# Redesigning a minibinder for nitrogen regulatory protein P-II

The target is nitrogen regulatory protein P-II from Pseudomonadota.

Target sequence: MTTPATKISIVAERFLLPQIERVLEAERVSGYSIFPGGGKGAHGIHPVDGASLVREFSIVKLEAVILDRPAAERIAEALARESFQRHSGIVWLESVEVVRAEKF

Starting binder sequence: SYTYTVRAEIVPGEDGRPLVRLTLTVEANGTLIIMNLPATEESAPEIAEIVREVLRELGLPDVDVEEIADRVEATVREALARQ

All structures and binding effects here are computed predictions that only experiments could confirm.

## 1. What does I33->V do?

Binder I33, in the third strand, rests against target W92. With valine there, predicted affinity is essentially unchanged, and the starting design remains the baseline. Valine still reaches W92, so the extra methyl group of isoleucine seems dispensable.

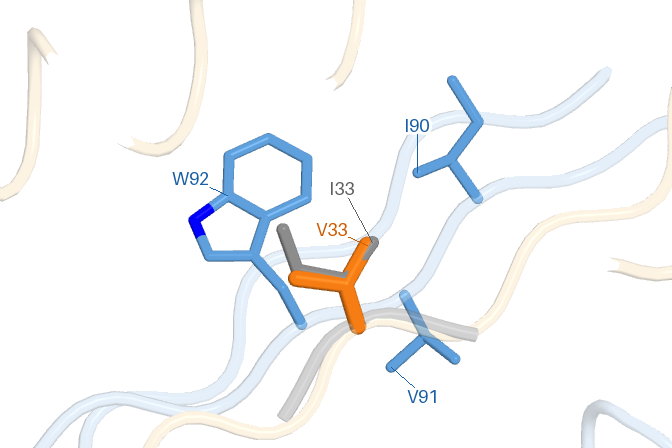
I33->V beside target I90, V91 and W92, with the old side chain gray, the new one orange and target residues blue. These views use one predicted model apiece and draw its polar contacts as dashes; a bond that most other predictions lack is treated as absent in the text.

## 2. How do L32->V, P38->S and I47->L fare together?

Binder L32 meets target L93 through both its side chain and a backbone hydrogen bond. Binder P38 grazes target S88, while I47, in the binder's first helix, has no steady partner.

The combination scores far below the baseline and is dropped. It cannot be placed reliably on the target, so no contacts reveal which replacement is responsible.

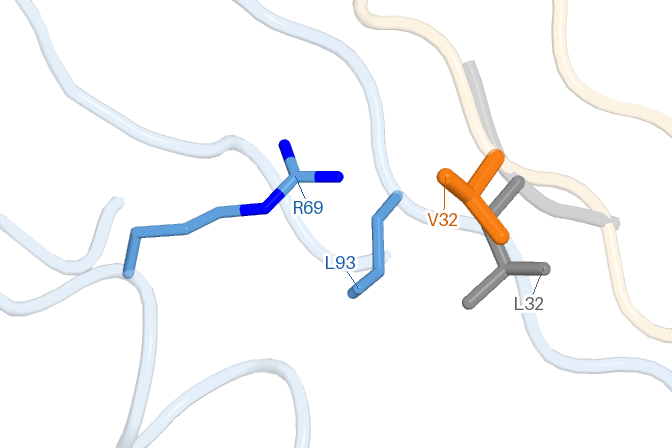
L32->V with target R69 and L93.

## 3. What about L19->T, T31->Y and P38->S?

Binder L19, in the second strand, lies against target Q85. In the third strand, T31 brushes target L93 and E94, and P38 brushes target S88.

Predicted affinity falls, so the baseline stands. The binder shifts: Y31 meets target E94 and S38 makes a backbone hydrogen bond to target S88, but T19 loses its partner. Binder V54 and L58 also leave target W92 and E94. These losses may outweigh the gains, though no replacement is isolated.

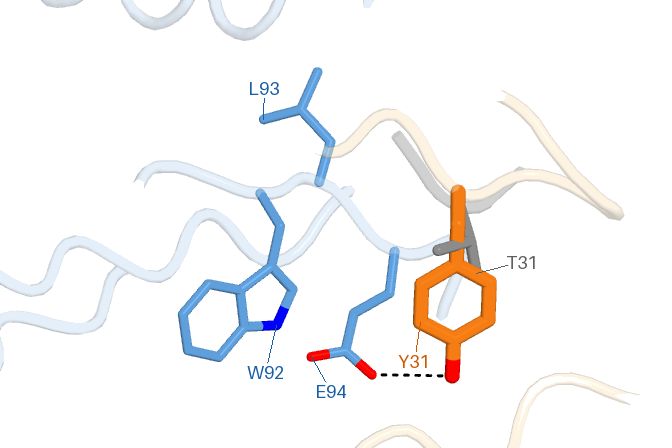
T31->Y near target W92, L93 and E94.

## 4. What happens with M35->E?

Binder M35 sits midway along the third strand, against target I90. The variant underperforms severely in silico and is discarded. No dependable bound structure emerges, plausibly because burying a charged carboxylate against isoleucine means shedding water with nothing in return.

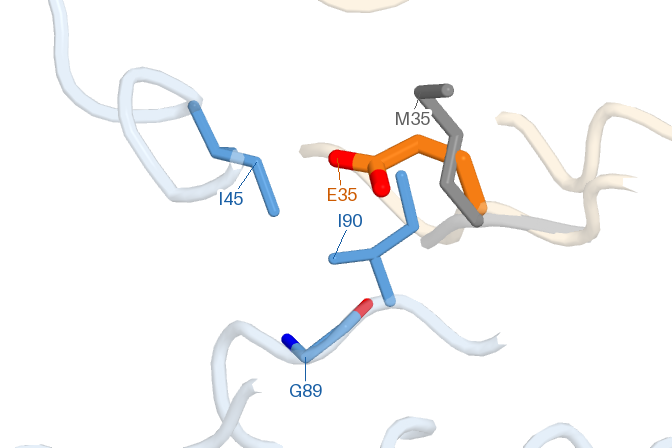
M35->E with target I45, G89 and I90.

## 5. What comes of N29->R, T31->F and L32->F?

Binder loop residue N29 hydrogen-bonds with target S95. Binder T31 skims target L93 and E94, and binder L32 pairs with L93.

Predicted affinity rises, and this design becomes the baseline. R29 keeps only a faint touch on target S95, but F31 settles against target W92, and F32 reaches target A76 while holding on to L93. Added nonpolar contact could explain the gain, although this step cannot divide the credit.

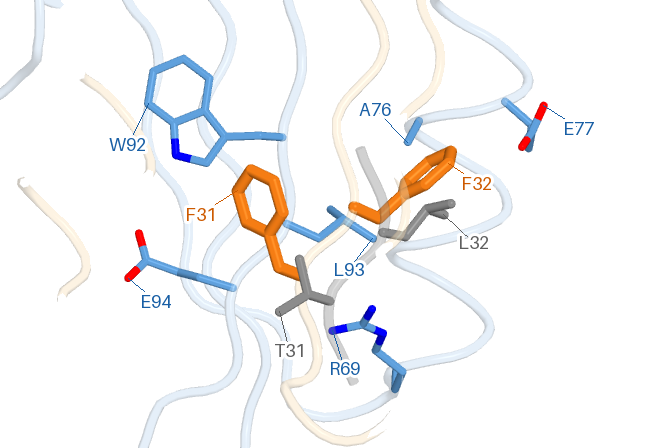
L32->F and T31->F near target A76, W92, L93 and E94.

## 6. How does M35->E behave in this background?

Binder M35 still leans on target I90. With glutamate, the design scores far below the new baseline, so methionine stays. The binding mode is again uncertain, and the repeated result suggests that this nonpolar spot tolerates negative charge poorly.

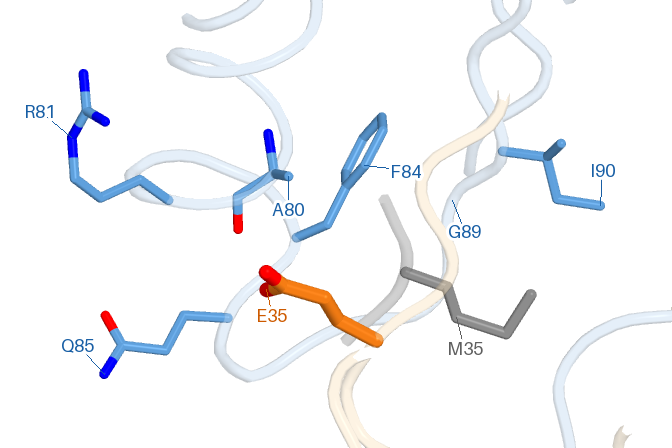
M35->E with target residues including F84, G89 and I90.

## 7. Where do V11->I, M35->Q and L58->A lead?

In the binder, first-strand V11 grazes target Q85, M35 covers target I90, and helix residue L58 rests on target E94.

Predicted affinity falls sharply, and none of the replacements is kept. I11 lightly touches target F84 and Q85, Q35 still meets I90, and A58 scarcely reaches E94. A polar amide on a nonpolar surface and a shortened helix side chain are both plausible causes.

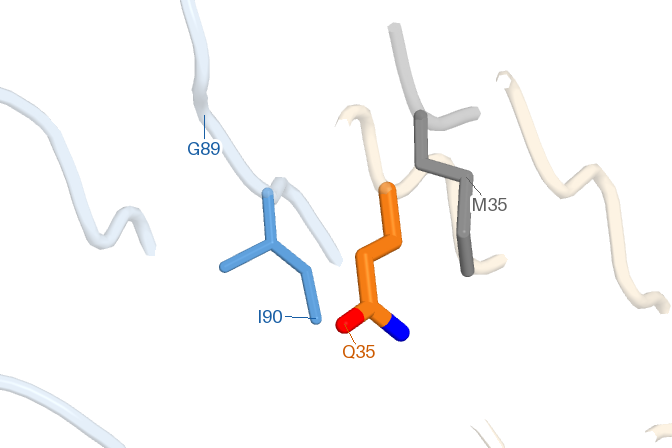
M35->Q beside target G89 and I90.

## 8. What is the effect of E14->Q, I34->H and L37->V?

Binder loop residue E14 pairs with the backbone of target R86 and both touches and hydrogen-bonds to target H87. Binder I34 contacts target A80 and the V91 backbone, while binder L37 brushes target S88.

This set underperforms the baseline in silico and is left behind. Most contacts survive, but Q14 loses the hydrogen bond to H87. That loss may matter, as may placing a more polar histidine against A80.

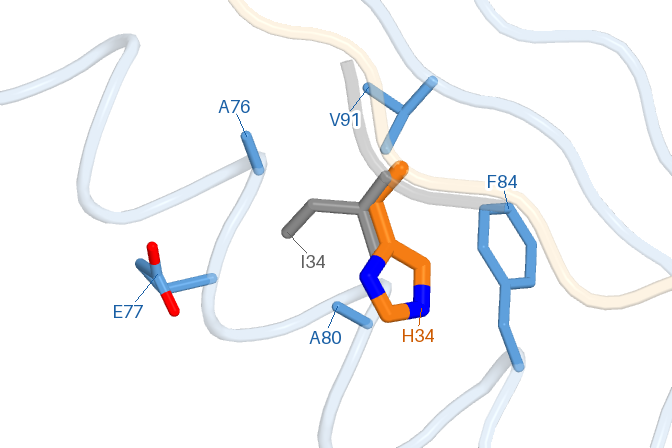
I34->H among target A76, E77, A80, F84 and V91.

## 9. How does the binder respond to G30->L, F31->E and F32->Y?

Binder loop residue G30 makes a backbone hydrogen bond to target R69. Binder F31 lies on target W92, and F32 on target A76 and L93.

The result scores far below the baseline and is rejected. Without a trustworthy complex, explanations are tentative: the loop may need glycine's flexibility, or the added charge and hydroxyl group may suit their nonpolar neighbours poorly.

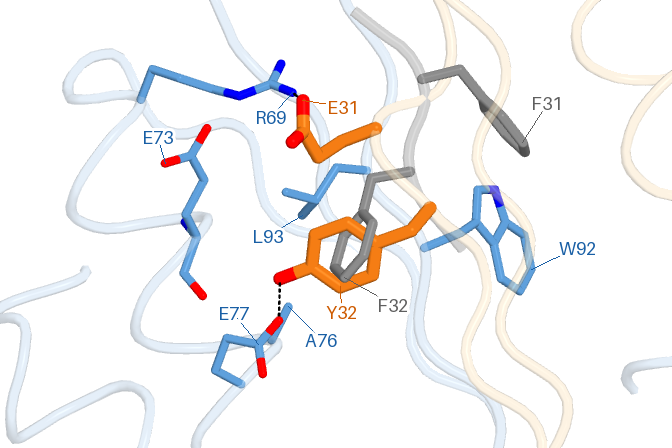
F32->Y and F31->E near target R69, A76, W92 and L93.

## 10. What does F32->L change?

This step restores the binder's original leucine where phenylalanine touches target A76 and L93. It outperforms the baseline in silico and is carried forward, along with R29 and F31.

L32 keeps the side-chain contact and backbone bond with L93, while binder I34 now reaches target A76 and E77. The smaller residue may let the strand seat better. Apparently step 5 succeeded despite F32, a reminder that a favorable combination can hide an unfavorable member.

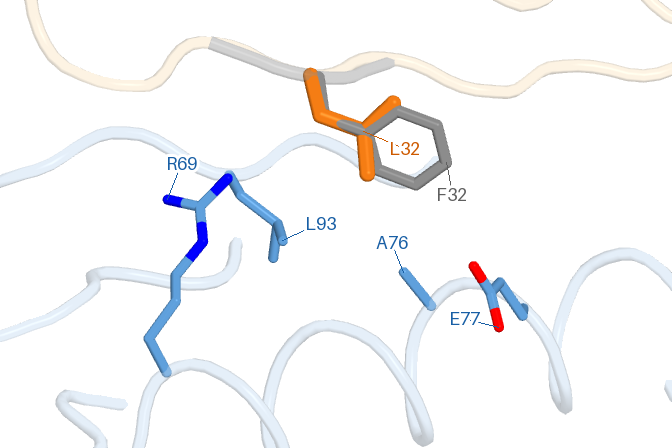
F32->L beside target R69, A76, E77 and L93.

## 11. How does L58->W play out?

L58, in the binder's helix, lies against target E94. Predicted affinity falls steeply with tryptophan, so leucine remains. W58 still touches E94, and binder E14 stops resting against target R86. The large ring may fit awkwardly, but these modest contact changes do not explain the size of the drop.

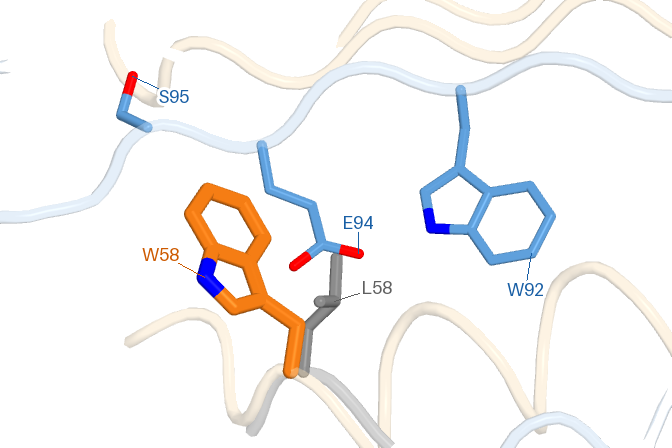
L58->W near target W92, E94 and S95.

## 12. Does R21->K make a difference?

Binder R21 reaches from the second strand to hydrogen-bond with the backbone of target A80. The lysine version scores below the baseline and is set aside. K21 keeps the positive charge but has no lasting target contact, suggesting that arginine's reach and hydrogen-bonding geometry are what count.

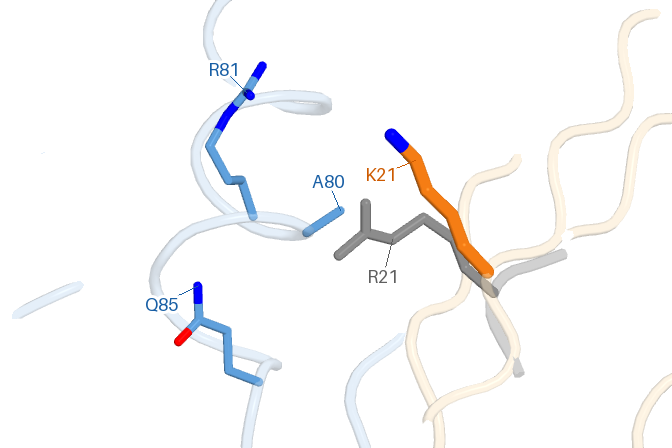
R21->K with target A80, R81 and Q85.

## 13. What follows from N36->V?

Binder N36, in the third strand, hydrogen-bonds to the backbones of target A80 and F84. It also rests against F84 and pairs backbone to backbone with target G89.

Predicted affinity rises, and V36 joins the baseline. Valine gives up the side-chain hydrogen bonds but keeps the G89 pairing and nestles against target F84 and S88. Binder L37 gains contact with target I90 as binder I50 loses it. A nonpolar, strand-favoring residue probably suits this spot better than an amide whose hydrogen bonds must repay the cost of leaving water.

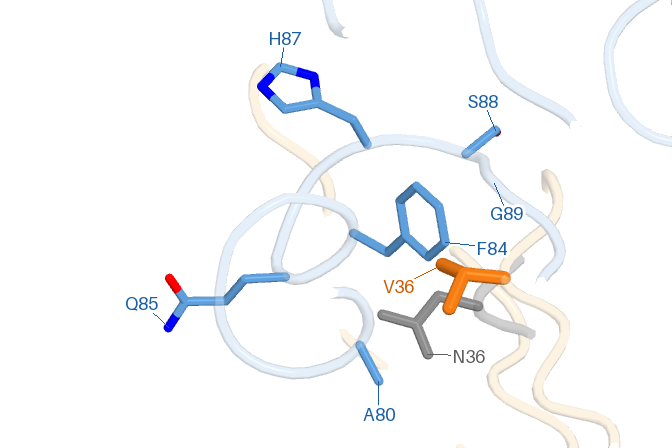
N36->V among target A80, F84, S88 and G89.

## 14. What does F31->I bring?

Binder F31 lies against target W92. The isoleucine variant scores about level with the baseline, which keeps phenylalanine. I31 meets target E94 instead, and binder E14 trades its backbone bond with target R86 for a salt bridge. The aromatic contact appears replaceable.

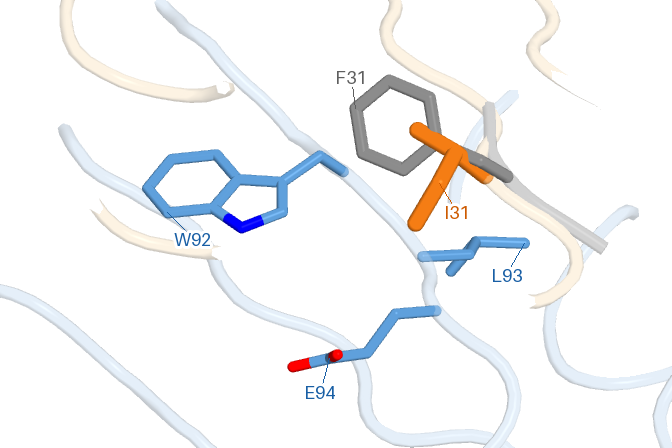
F31->I beside target W92, L93 and E94.

## 15. How does E53->D compare?

Binder helix residue E53 only skims target K40 and H43. Predicted affinity holds steady, and the replacement is not adopted. The shorter D53 keeps the negative charge and makes fuller contact with K40, but this apparently peripheral interaction brings no clear benefit.

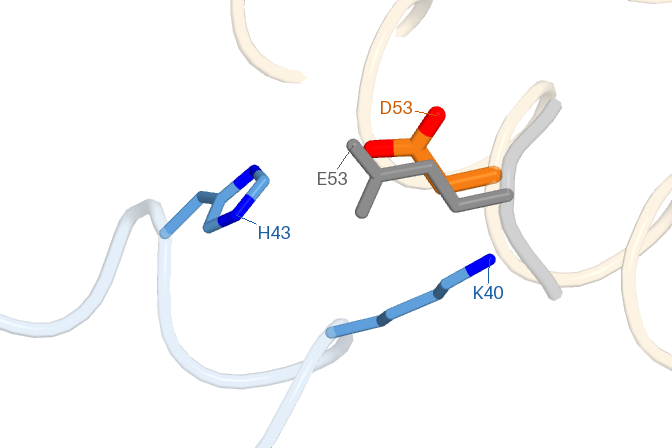
E53->D with target K40 and H43.

## 16. What happens with G13->M?

G13, in the binder's first strand, has a glancing contact with target R86. Methionine performs much like the baseline in silico, so glycine stays. M13 lies along R86, but binder E14 loses its backbone bond there, and binder E14 and L19 both leave target H87. Gains and losses may cancel.

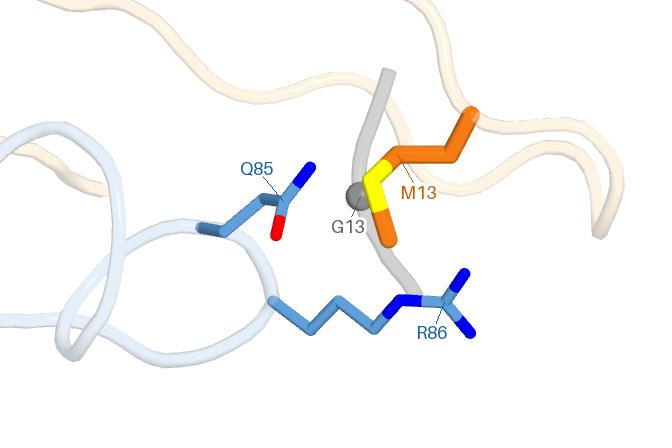
G13->M near target Q85 and R86, with the old binder laid onto the new pose.

## 17. Where does F31->T leave the design?

This step returns the original threonine to the binder position where F31 touches target W92. Predicted affinity is about the same, and the baseline retains F31.

The binder shifts, T31 merely brushes target L93, and binder R29 forms a salt bridge with target E94. That pairing may compensate for the lost ring, or the ring may contribute little here.

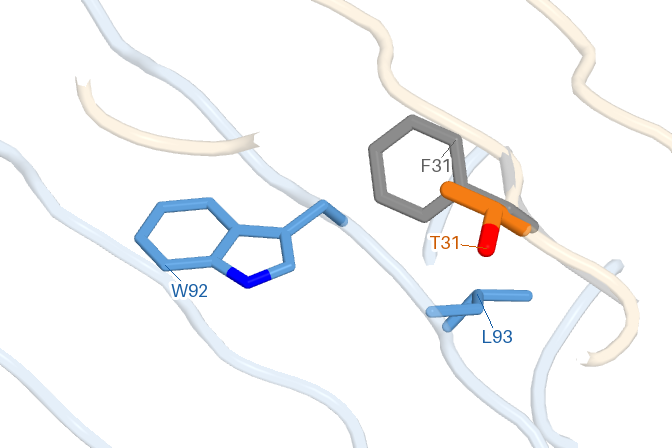
F31->T beside target W92 and L93.

## 18. What is the result of I34->V?

Binder I34 presses against target A80 and V91 and shares a backbone hydrogen bond with V91. Valine scores on a par with the baseline and is not carried forward. It preserves the A80 contact and the backbone bond, which may be enough, even though side-chain contact with V91 fades and binder L37 leaves target I90.

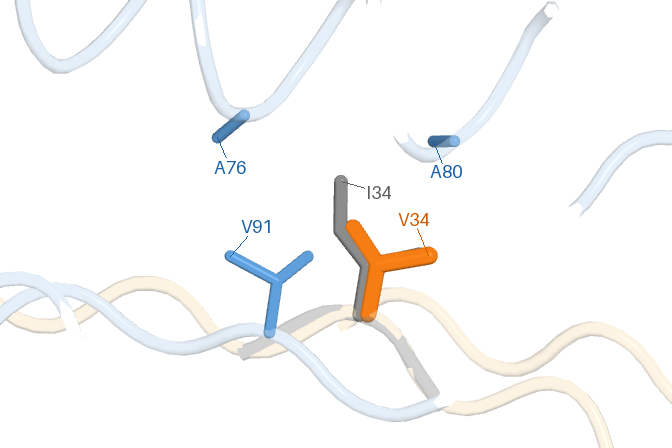
I34->V with target A76, A80 and V91.

## 19. How do G13->D, L37->R and P38->S fare?

Binder L37 now lies against target G44, I45 and I90. Binder G13 grazes target R86, and binder P38 grazes target G44 and S88.

The trio underperforms by a wide margin in silico, leaving the baseline in place. In a shifted pose, R37 hydrogen-bonds to the G44 backbone and touches S88 but abandons both target isoleucines. D13 finds no steady partner, S38 only brushes S88, and binder E14 loses its hold on target R86 and H87. Lost nonpolar contact is a likely contributor, though the replacements cannot be separated.

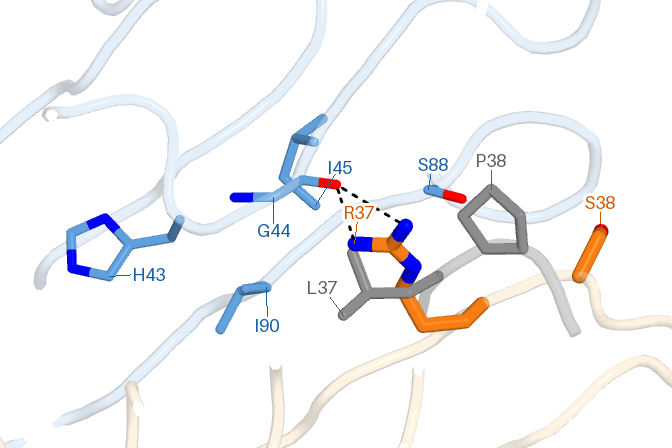
L37->R and P38->S near target H43, G44, I45, S88 and I90.

## What does this target want from a binder?

The best design comes from step 13. It carries N29->R, T31->F and N36->V, has a confidently modelled interface, and scores far above the start.

Final binder sequence: SYTYTVRAEIVPGEDGRPLVRLTLTVEARGFLIIMVLPATEESAPEIAEIVREVLRELGLPDVDVEEIADRVEATVREALARQ

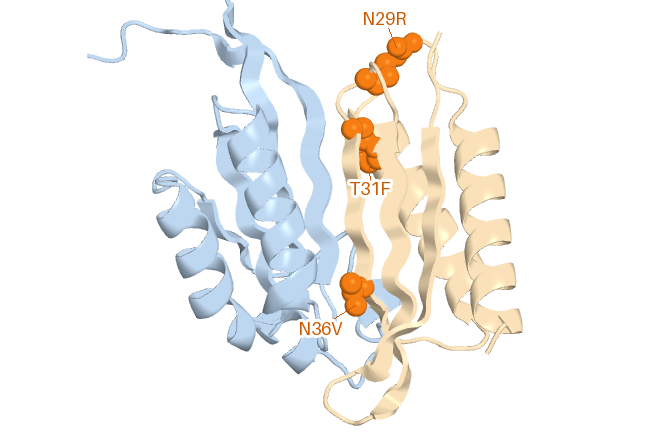
The final complex, with the target pale blue, the binder pale orange and the side chains from N29->R, T31->F and N36->V as orange spheres.

The predictions favor a binder strand that pairs with the target's own, with binder positions 32, 34 and 36 hydrogen-bonding to the backbones of target L93, V91 and G89. Moderately sized nonpolar side chains suit this strand: leucine over phenylalanine at 32, isoleucine or valine at 33 and 34, methionine at 35 against target I90, and valine over asparagine at 36 beside target F84. Binder L37 extends that surface to target I45, although it is only ever varied alongside other positions.

Around the strand, the predictions favor binder R21 for reaching the target A80 backbone and binder L58 against target E94. Binder position 31 accepts phenylalanine, isoleucine or threonine, and 53 takes either acidic residue. The contribution of binder R29 is never isolated.

The clearest things to avoid in the binder are negative charge at 35 and tryptophan at 58, followed by lysine at 21. Combinations that put polar residues into the strand's nonpolar stretch also lower predicted affinity, even when they add a hydrogen bond.